Designing a minibinder for a winged helix-turn-helix protein

The target was a winged helix-turn-helix domain-containing protein from Prolixibacteraceae.

Target sequence: MIKSQIEKNALKIWQFLDKSQISSVFEIEKRLLMQRQDVLLALGWLAREDKIYFLGDQKVSKIMVIKDIDGD

Starting binder: DPTEGFTPIEVALFNRLVVLKAESDRILEQLEAVGEGGDPRLRRRLLDRQQVVPKAIVRTKRAARRSARRTGAAARLDRALAENLNI

Predicted structure:
Amino acid sequence: MIKSQIEKNALKIWQFLDKSQISSVFEIEKRLLMQRQDVLLALGWLAREDKIYFLGDQKVSKIMVIKDIDGD
Amino acid sequence: DPTEGFTPIEVALFNRLVVLKAESDRILEQLEAVGEGGDPRLRRRLLDRQQVVPKAIVRTKRAARRSARRTGAAARLDRALAENLNI
């Protein structure tokens, strides 16, 4: 199911960002060997959940995780 | 005036978002100037700060949206944030 794959990819990306603290779409693609479309879908999933923040202009240049947004 | 028609609470929250967004952009510029090979203590301080500021942005945006939903203005607020602050 496409939704399940998006969730799995989102978890991988979130865990990578938790360690790297800040990264880019290109670095995520390269380090996780993940196609750009899959990266973007998973980033959209994480952004909807307020688990990441896009730094800079509307062009997504850097991404970082938002830790404990809901008090965790 | 991007806040025309919003309640005083929404105006205050929008203005806080202006300040927070400017701070987030300033920190990103400093991180890019320092680079991965720059002073590791300065880089760590900037990363710690960049953990705090985006969280504040999201929380403040949530508060503004809650207020705007009560007045039917949530879509207009989202447009103003996107167009003026890129958030």
């Amino acid at each position: 199911m496409i939704k399940s794959q998006i969730e799995k990819n989102a978890l991988k990306i979130w865990q990578f960002l938790d360690k790297s603290q800040i990264s880019s779409v290109f670095e995520i693609e390269k380090r996780l060997l993940m196609q750009r479309q899959d990266v973007l879908l998973a980033l959209g999933w994480l952004a909807r959940e307020d688990k990441i923040y896009f730094l800079g202009d509307q062009k997504v240049s850097k991404i970082m995780v938002i830790k404990d947004i809901d008090g965790d | 005036d991007p806040t025309e028609g919003f309640t005083p609470i929404e105006v205050a929250l929008f203005n806080r978002l202006v300040v927070l967004k400017a701070e987030s952009d300033r920190i990103l510029e400093q991180l890019e100037a320092v680079g991965e090979g720059g002073d590791p203590r300065l880089r760590r301080r900037l990363l710690d700060r960049q953990q705090v500021v985006p969280k504040a942005i999201v929380r403040t945006k949530r508060a503004a949206r809650r207020s705007a939903r009560r007045t039917g203005a949530a879509a207009r607020l989202d447009r103003a944030l996107a167009e003026n602050l890129n958030i």

All structures and binding outcomes here came from computational prediction, with nothing measured.

The first step made the replacements D25E, E32V, L47F and I87L. Binder L47 had packed against target Q21 and I22, while D25, E32 and I87 only grazed the target. Predicted binding was reduced, and the starting design remained the incumbent, the best so far. The variant could not be placed reliably on the target, so no contacts were available to explain the loss.

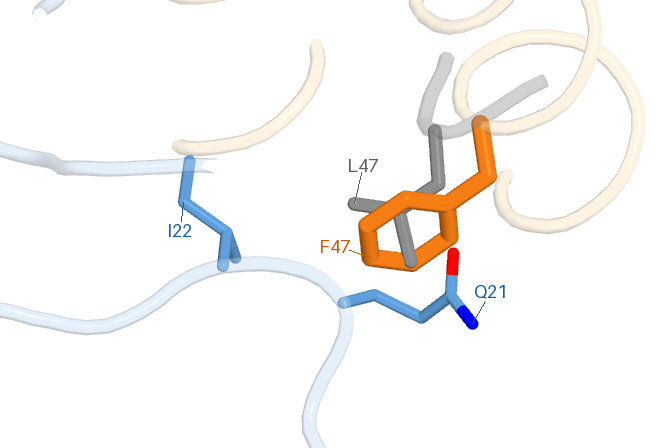
L47F beside target Q21 and I22, with the old side chain gray, the new one orange and target residues blue. Each close-up shows one of several predicted models, with close polar atoms joined by dashes; the text goes by what most predictions agree on, which may be fewer bonds.

The second step combined L47Y, Q51E, R59E and R62K. Binder L47 lay against target Q21 and I22, Q51 against target M64, and R59 against target I69, whose backbone it also hydrogen-bonded. Binder R62 formed salt bridges with target D50 and D70. Predicted affinity was lower, with no trustworthy bound structure. The two new glutamates may have been poorly suited to a target stretch already rich in aspartate.

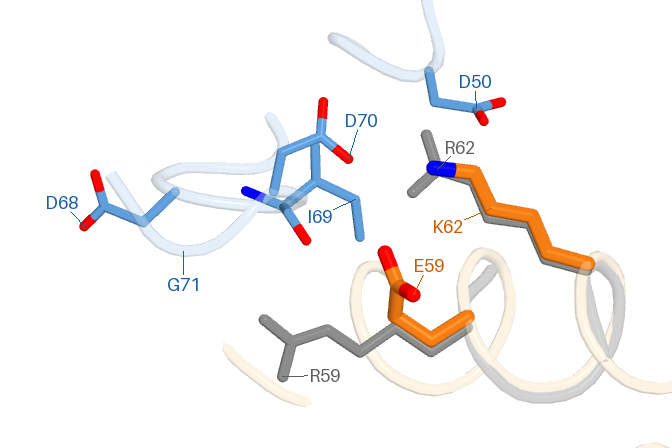
R59E and R62K, overlaid on the incumbent's pose, near target D50, D68, I69 and D70.

The third step was D25N alone, at a first-helix aspartate that brushed target G56. This replacement was predicted to improve binding and was carried forward. Binder N25 hydrogen-bonded to target D57, and binder K21 and N86 gained hydrogen bonds to the backbone of the same loop, although two packing contacts lapsed elsewhere. Asparagine keeps the size of aspartate but is neutral and can donate a hydrogen bond, which probably suited the acidic D57.

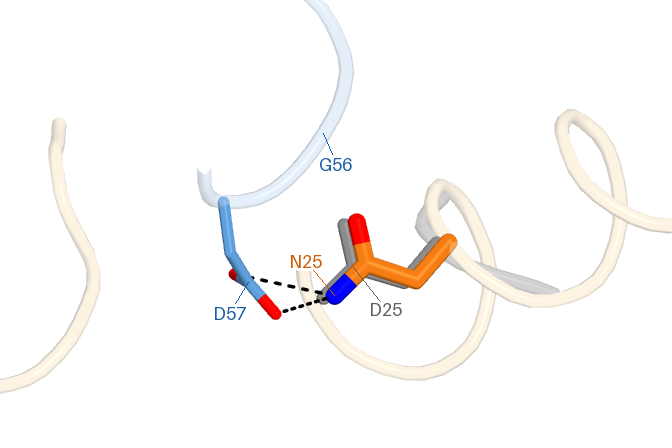
D25N beside target G56 and D57.

The fourth step introduced L28F, P54I and I87L. Binder L28 had rested on target L55, P54 on target Y53 and M64, and I87 had scarcely reached target Y53. The variant was expected to be a much stronger binder and became the incumbent. Binder F28 spread across target L55, G56 and K62, I54 kept the proline's partners, and L87 packed on target Y53. Isoleucine plausibly gave the second helix a more regular backbone and more nonpolar surface against the target's strands, though its contribution was not isolated.

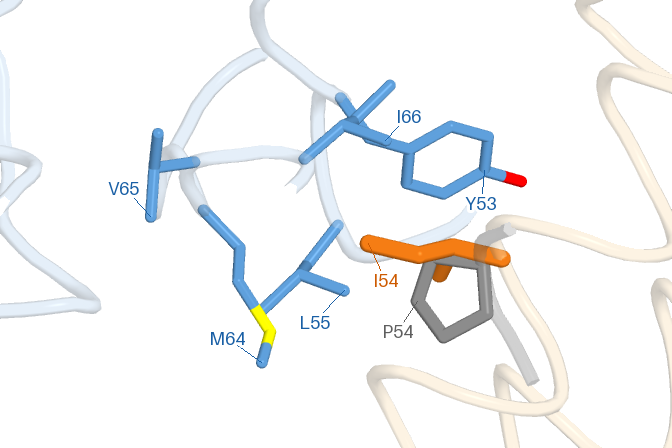
P54I among target Y53, L55, M64, V65 and I66.

The fifth step tried Q50M, I54W, K55Q and L87V. Binder Q50 packed on target L55 and M64, I54 on target Y53 and M64, and L87 on target Y53. Binder K55 lay along target K67 and I69 and hydrogen-bonded to the K67 backbone. Predicted binding fell sharply. Binder W54 exchanged target M64 for L55 and I66, Q55 lost target I69, and V87 made no steady contact. The salt bridge from binder R62 to target D50 also disappeared, suggesting that the bulky tryptophan may have shifted the helix.

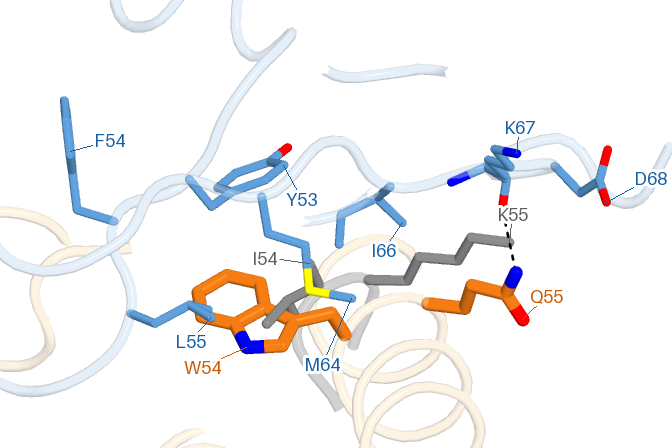
I54W and K55Q near target Y53, L55, M64, I66 and K67.

The sixth step made F6L, E23R and K61R, at binder positions with no lasting target contact. Predicted binding was essentially unchanged, and the incumbent stayed. Binder L6 and R23 remained clear of the target, while R61 formed a salt bridge with target D50. That aspartate was already paired with binder R62, so a second partner may have added little.

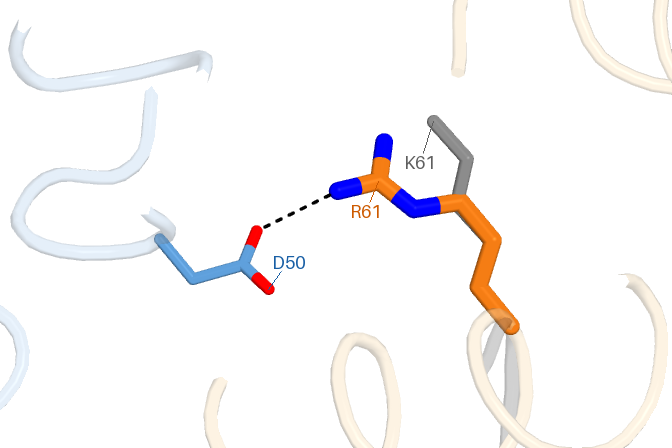
K61R beside target D50.

The seventh step, R62Q, replaced only the binder arginine that bridged target D50 and D70. It was predicted to impair binding. Binder Q62 hydrogen-bonded to target D50 but no longer engaged D70, and binder R59 lost its hydrogen bond to the backbone of target I69. A shorter, neutral side chain apparently could not do the work of an arginine between two carboxylates.

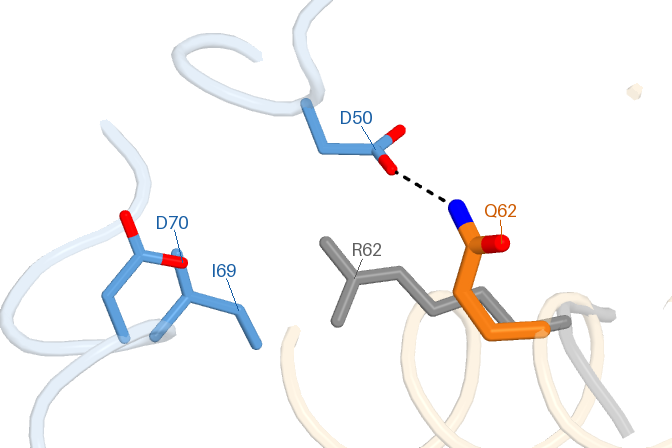
R62Q near target D50, I69 and D70.

The eighth step combined I54E, R59L and R62Q. Binder I54 had covered target Y53 and M64, R59 had held target I69, and R62 had paired with target D50 and D70. Predicted affinity was far lower, and no reliable complex emerged. Beyond the cost already seen for R62Q, a charge on the nonpolar patch and a leucine side chain unable to hydrogen-bond were both likely liabilities.

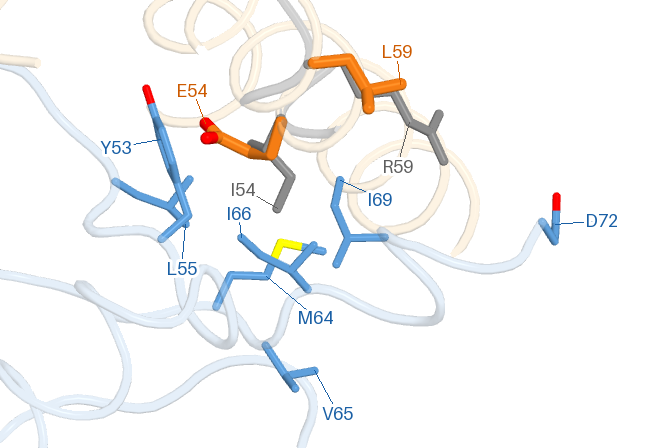
I54E and R59L, overlaid on the incumbent's pose, near target Y53, M64, I66 and I69.

The ninth step brought F28E, R43K, I54T and R62A. Binder F28 packed on target L55, G56 and K62, and R43 grazed target I22. Binder I54 sat on target Y53 and M64, and R62 bridged target D50 and D70. A much weaker binder was expected, and its placement was uncertain. Making two hydrophobic positions polar while removing the bridging arginine probably left too little to hold the proteins together.

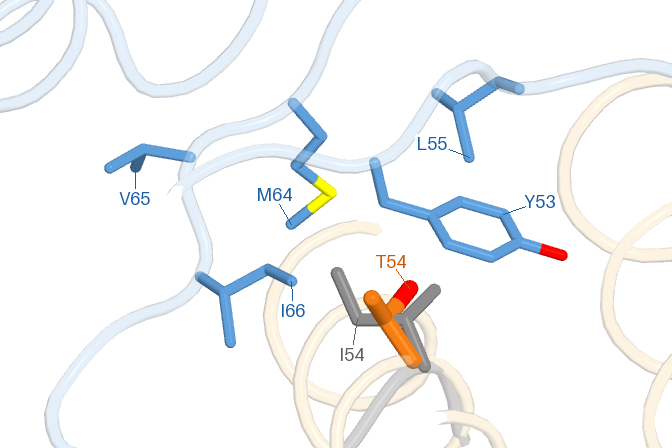
I54T, overlaid on the incumbent's pose, near target Y53, L55, M64 and I66.

The tenth step made S24R, F28W, L47I and I54A. Binder S24 lightly touched target Y53 and L55, and F28 covered target L55, G56 and K62. Binder L47 met target I22 and M64, and I54 met target Y53 and M64. Predicted binding was greatly reduced. Binder R24 reached target Y53, but W28 lost target G56, I47 traded target I22 for Q21, and A54 traded target M64 for I66. Binder I57 also left target Y53. Alanine may have been too small for the central patch, although all four replacements changed contacts.

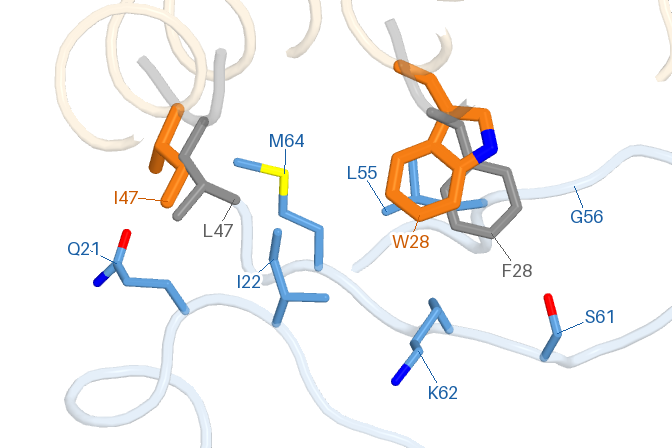
F28W and L47I near target Q21, I22, L55, G56, K62 and M64.

The eleventh step tried L47A, I54T, I57N and R59F. Binder L47 packed on target I22 and M64, I54 and I57 shared target Y53, and R59 gripped target I69. The set was predicted to impair binding severely, and gave no dependable pose. Three aliphatic side chains on one helix face had become smaller or more polar, which presumably stripped away much of the packing.

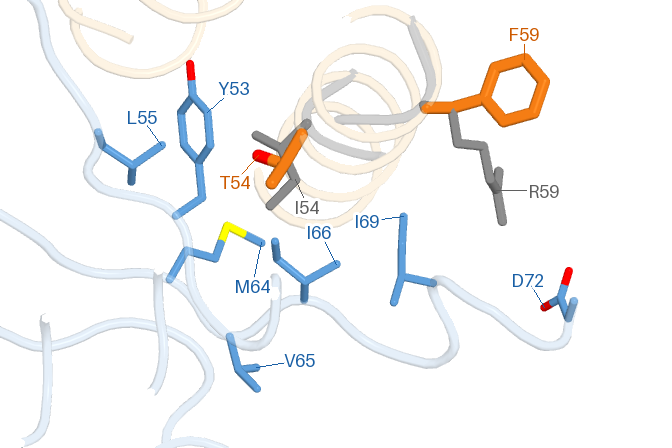
R59F and I54T, overlaid on the incumbent's pose, near target Y53, M64, I66 and I69.

The twelfth step introduced K55M, V58S, R62N and L87M. Binder K55 contacted target K67 and I69, V58 target D50 and I69, R62 target D50 and D70, and L87 target Y53. Predicted affinity dropped steeply. Binder M55 and S58 moved to target D68 and I66 respectively, while N62 and M87 made only glancing contact. With binder R59 also detached from target I69, the hold on that loop seemed largely undone, despite a new salt bridge from binder R65 to target D50.

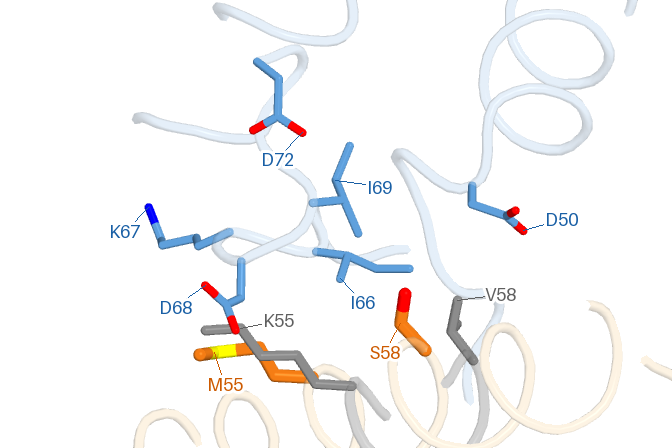
K55M and V58S near target D50, I66, K67, D68 and I69.

The thirteenth step combined N25P, Q50V, Q51N and L87H. Binder N25 by now only skimmed target G56 and D57, Q50 packed on target L55 and M64, and L87 on target Y53. Binder Q51 packed on target M64 and K67 and hydrogen-bonded to the backbone of target V65 and K67. The result was expected to be a far weaker binder. Binder V50 kept only target M64, N51 kept only the bond to target K67, and H87 lost steady contact. The shorter side chains probably lacked glutamine's reach, and proline may have distorted the first helix, where binder F28 lost target G56 and K62.

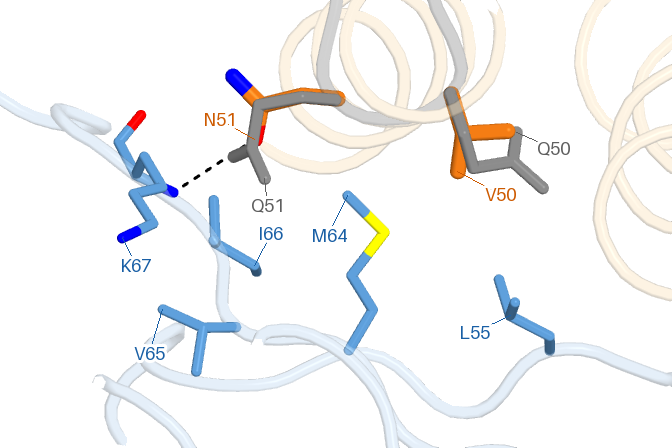
Q51N and Q50V near target L55, M64, V65 and K67.

The fourteenth step made D1S, F28L, R44Q and L87V. Binder D1 and R44 had no steady partners, while F28 packed on target L55, G56 and K62, and L87 on target Y53. Predicted binding improved, and this variant became the incumbent. Binder Q44 hydrogen-bonded to target Q21, and binder R65 no longer sat close to the like-charged target R48. Either change could have helped. Binder L28 gave up target G56 and V87 only grazed target Y53, suggesting that those contacts were dispensable.

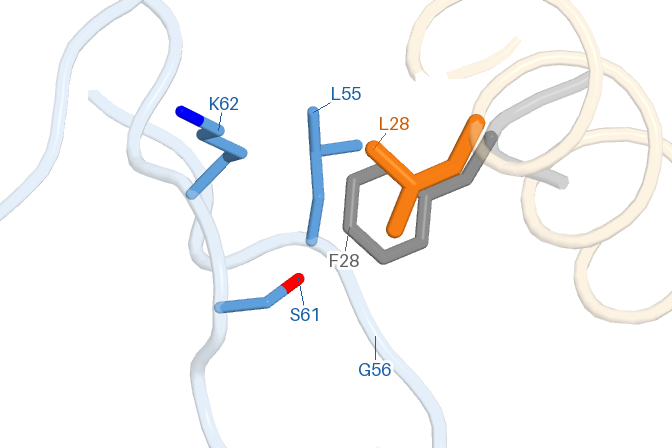
F28L near target L55, G56, S61 and K62.

The fifteenth step tried L28K, K55L and R59I. Binder L28 rested on target L55 and K62, while K55 and R59 packed on target I69 and hydrogen-bonded to the backbone of target K67 and I69 respectively. Predicted affinity was much lower, with no credible bound structure. The new lysine would have faced target K62, and the two aliphatic side chains could not have supplied those hydrogen bonds.

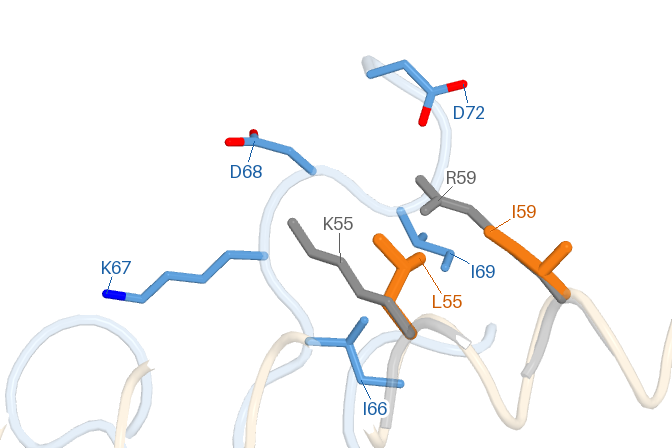
K55L and R59I, overlaid on the incumbent's pose, near target K67, D68 and I69.

The sixteenth step brought Q44D, Q50R, I57V and R62D. Binder Q44 hydrogen-bonded to target Q21, Q50 packed on target L55 and M64, I57 on target Y53, and R62 paired with target D50 and D70. Predicted binding suffered heavily, and the pose was unresolved. An aspartate facing two target aspartates was the clearest suspect, though arginine at binder position 50 may also have fitted its nonpolar surroundings badly.

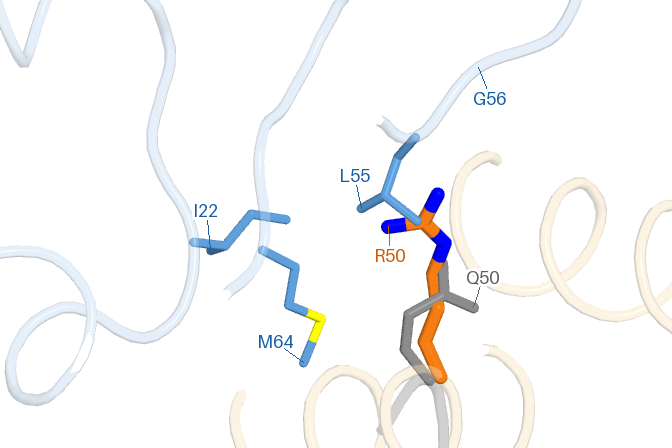
Q50R, overlaid on the incumbent's pose, near target I22, L55, G56 and M64.

The seventeenth step combined L28P, L47Y and V87I. Binder L28 touched target L55 and K62, L47 touched target Q21, I22 and M64, and V87 grazed target Y53. This variant was expected to be a much weaker binder. Binder I87 packed on target Y53, but P28 lost target K62, and both Y47 and I54 lost target M64. Proline may have disrupted the first helix, and tyrosine may have been too bulky to settle as leucine had.

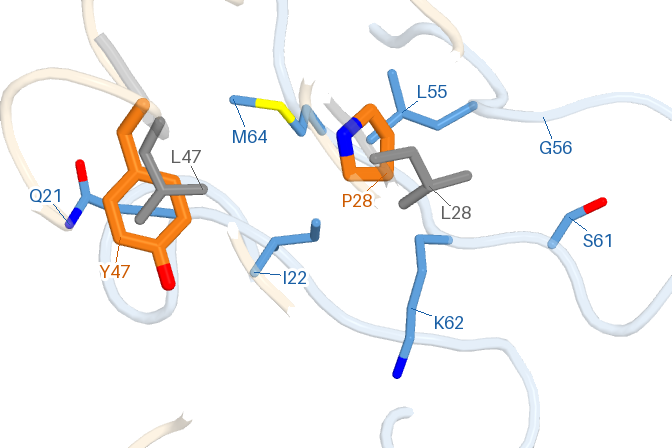
L47Y and L28P near target Q21, I22, L55, K62 and M64.

The eighteenth step made L28F, L31Y and I57L. Binder L28 packed on target L55 and K62, L31 brushed target I22, and I57 packed on target Y53. Predicted binding stayed about level, so the incumbent was kept. Binder F28 regained target G56, Y31 packed on target I22, L57 retained target Y53, and binder E32 formed a salt bridge with target K62. The contacts did not explain why these additions brought no gain.

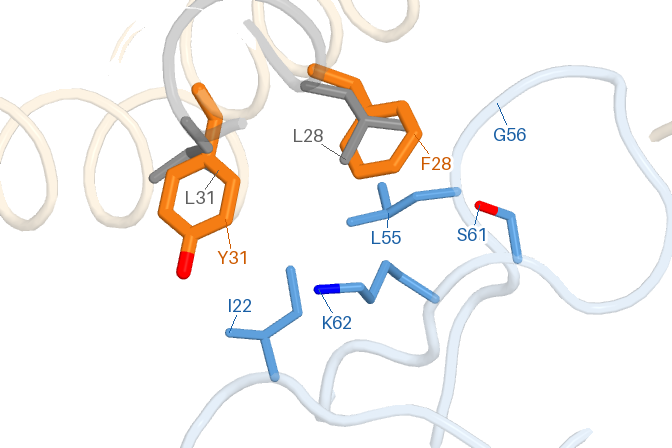
L28F and L31Y near target I22, L55, G56 and K62.

The best design overall was the one from the fourteenth step, carrying D1S, D25N, R44Q, P54I and I87V. Its interface was modelled with confidence, and its predicted affinity was far higher than that of the starting binder.

Final binder: SPTEGFTPIEVALFNRLVVLKAESNRILEQLEAVGEGGDPRLRQRLLDRQQVVIKAIVRTKRAARRSARRTGAAARLDRALAENLNV

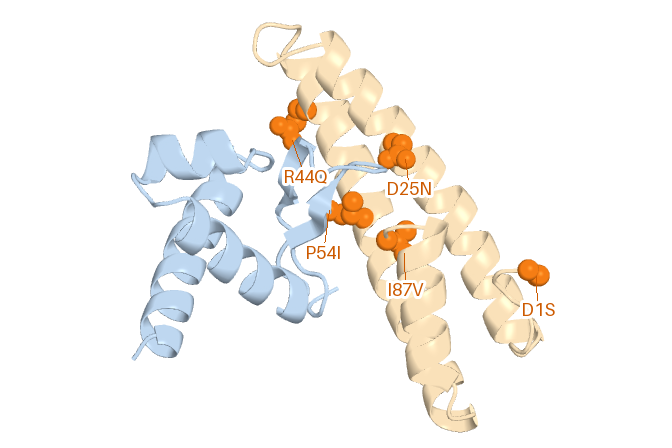
The final complex, with the target pale blue, the binder pale orange and side chains that differ from the start as orange spheres.

The predictions favored a binder whose second helix laid medium-sized aliphatic side chains across the target's strands and adjoining loops: L47 on target Q21, I22 and M64, I54 on target Y53, M64 and I66, I57 on target Y53, and V58 on target D50 and I69. On the first helix, leucine or phenylalanine at position 28 suited target L55 and K62. Around this core, they favored glutamines at binder positions 44, 50 and 51, neutral N25 near target D57, and long basic side chains at 55 and 59 to reach the backbone of target K67 and I69. They also favored R62 between target D50 and D70.

Only the preferences for N25 and R62 rested on single replacements, and the rest were inferred from combinations. On that evidence, the predictions disfavored acidic residues facing the target's aspartates, small, polar or oversized side chains at binder position 54, aromatics at 47, charges at 28, and prolines within the contacting helices.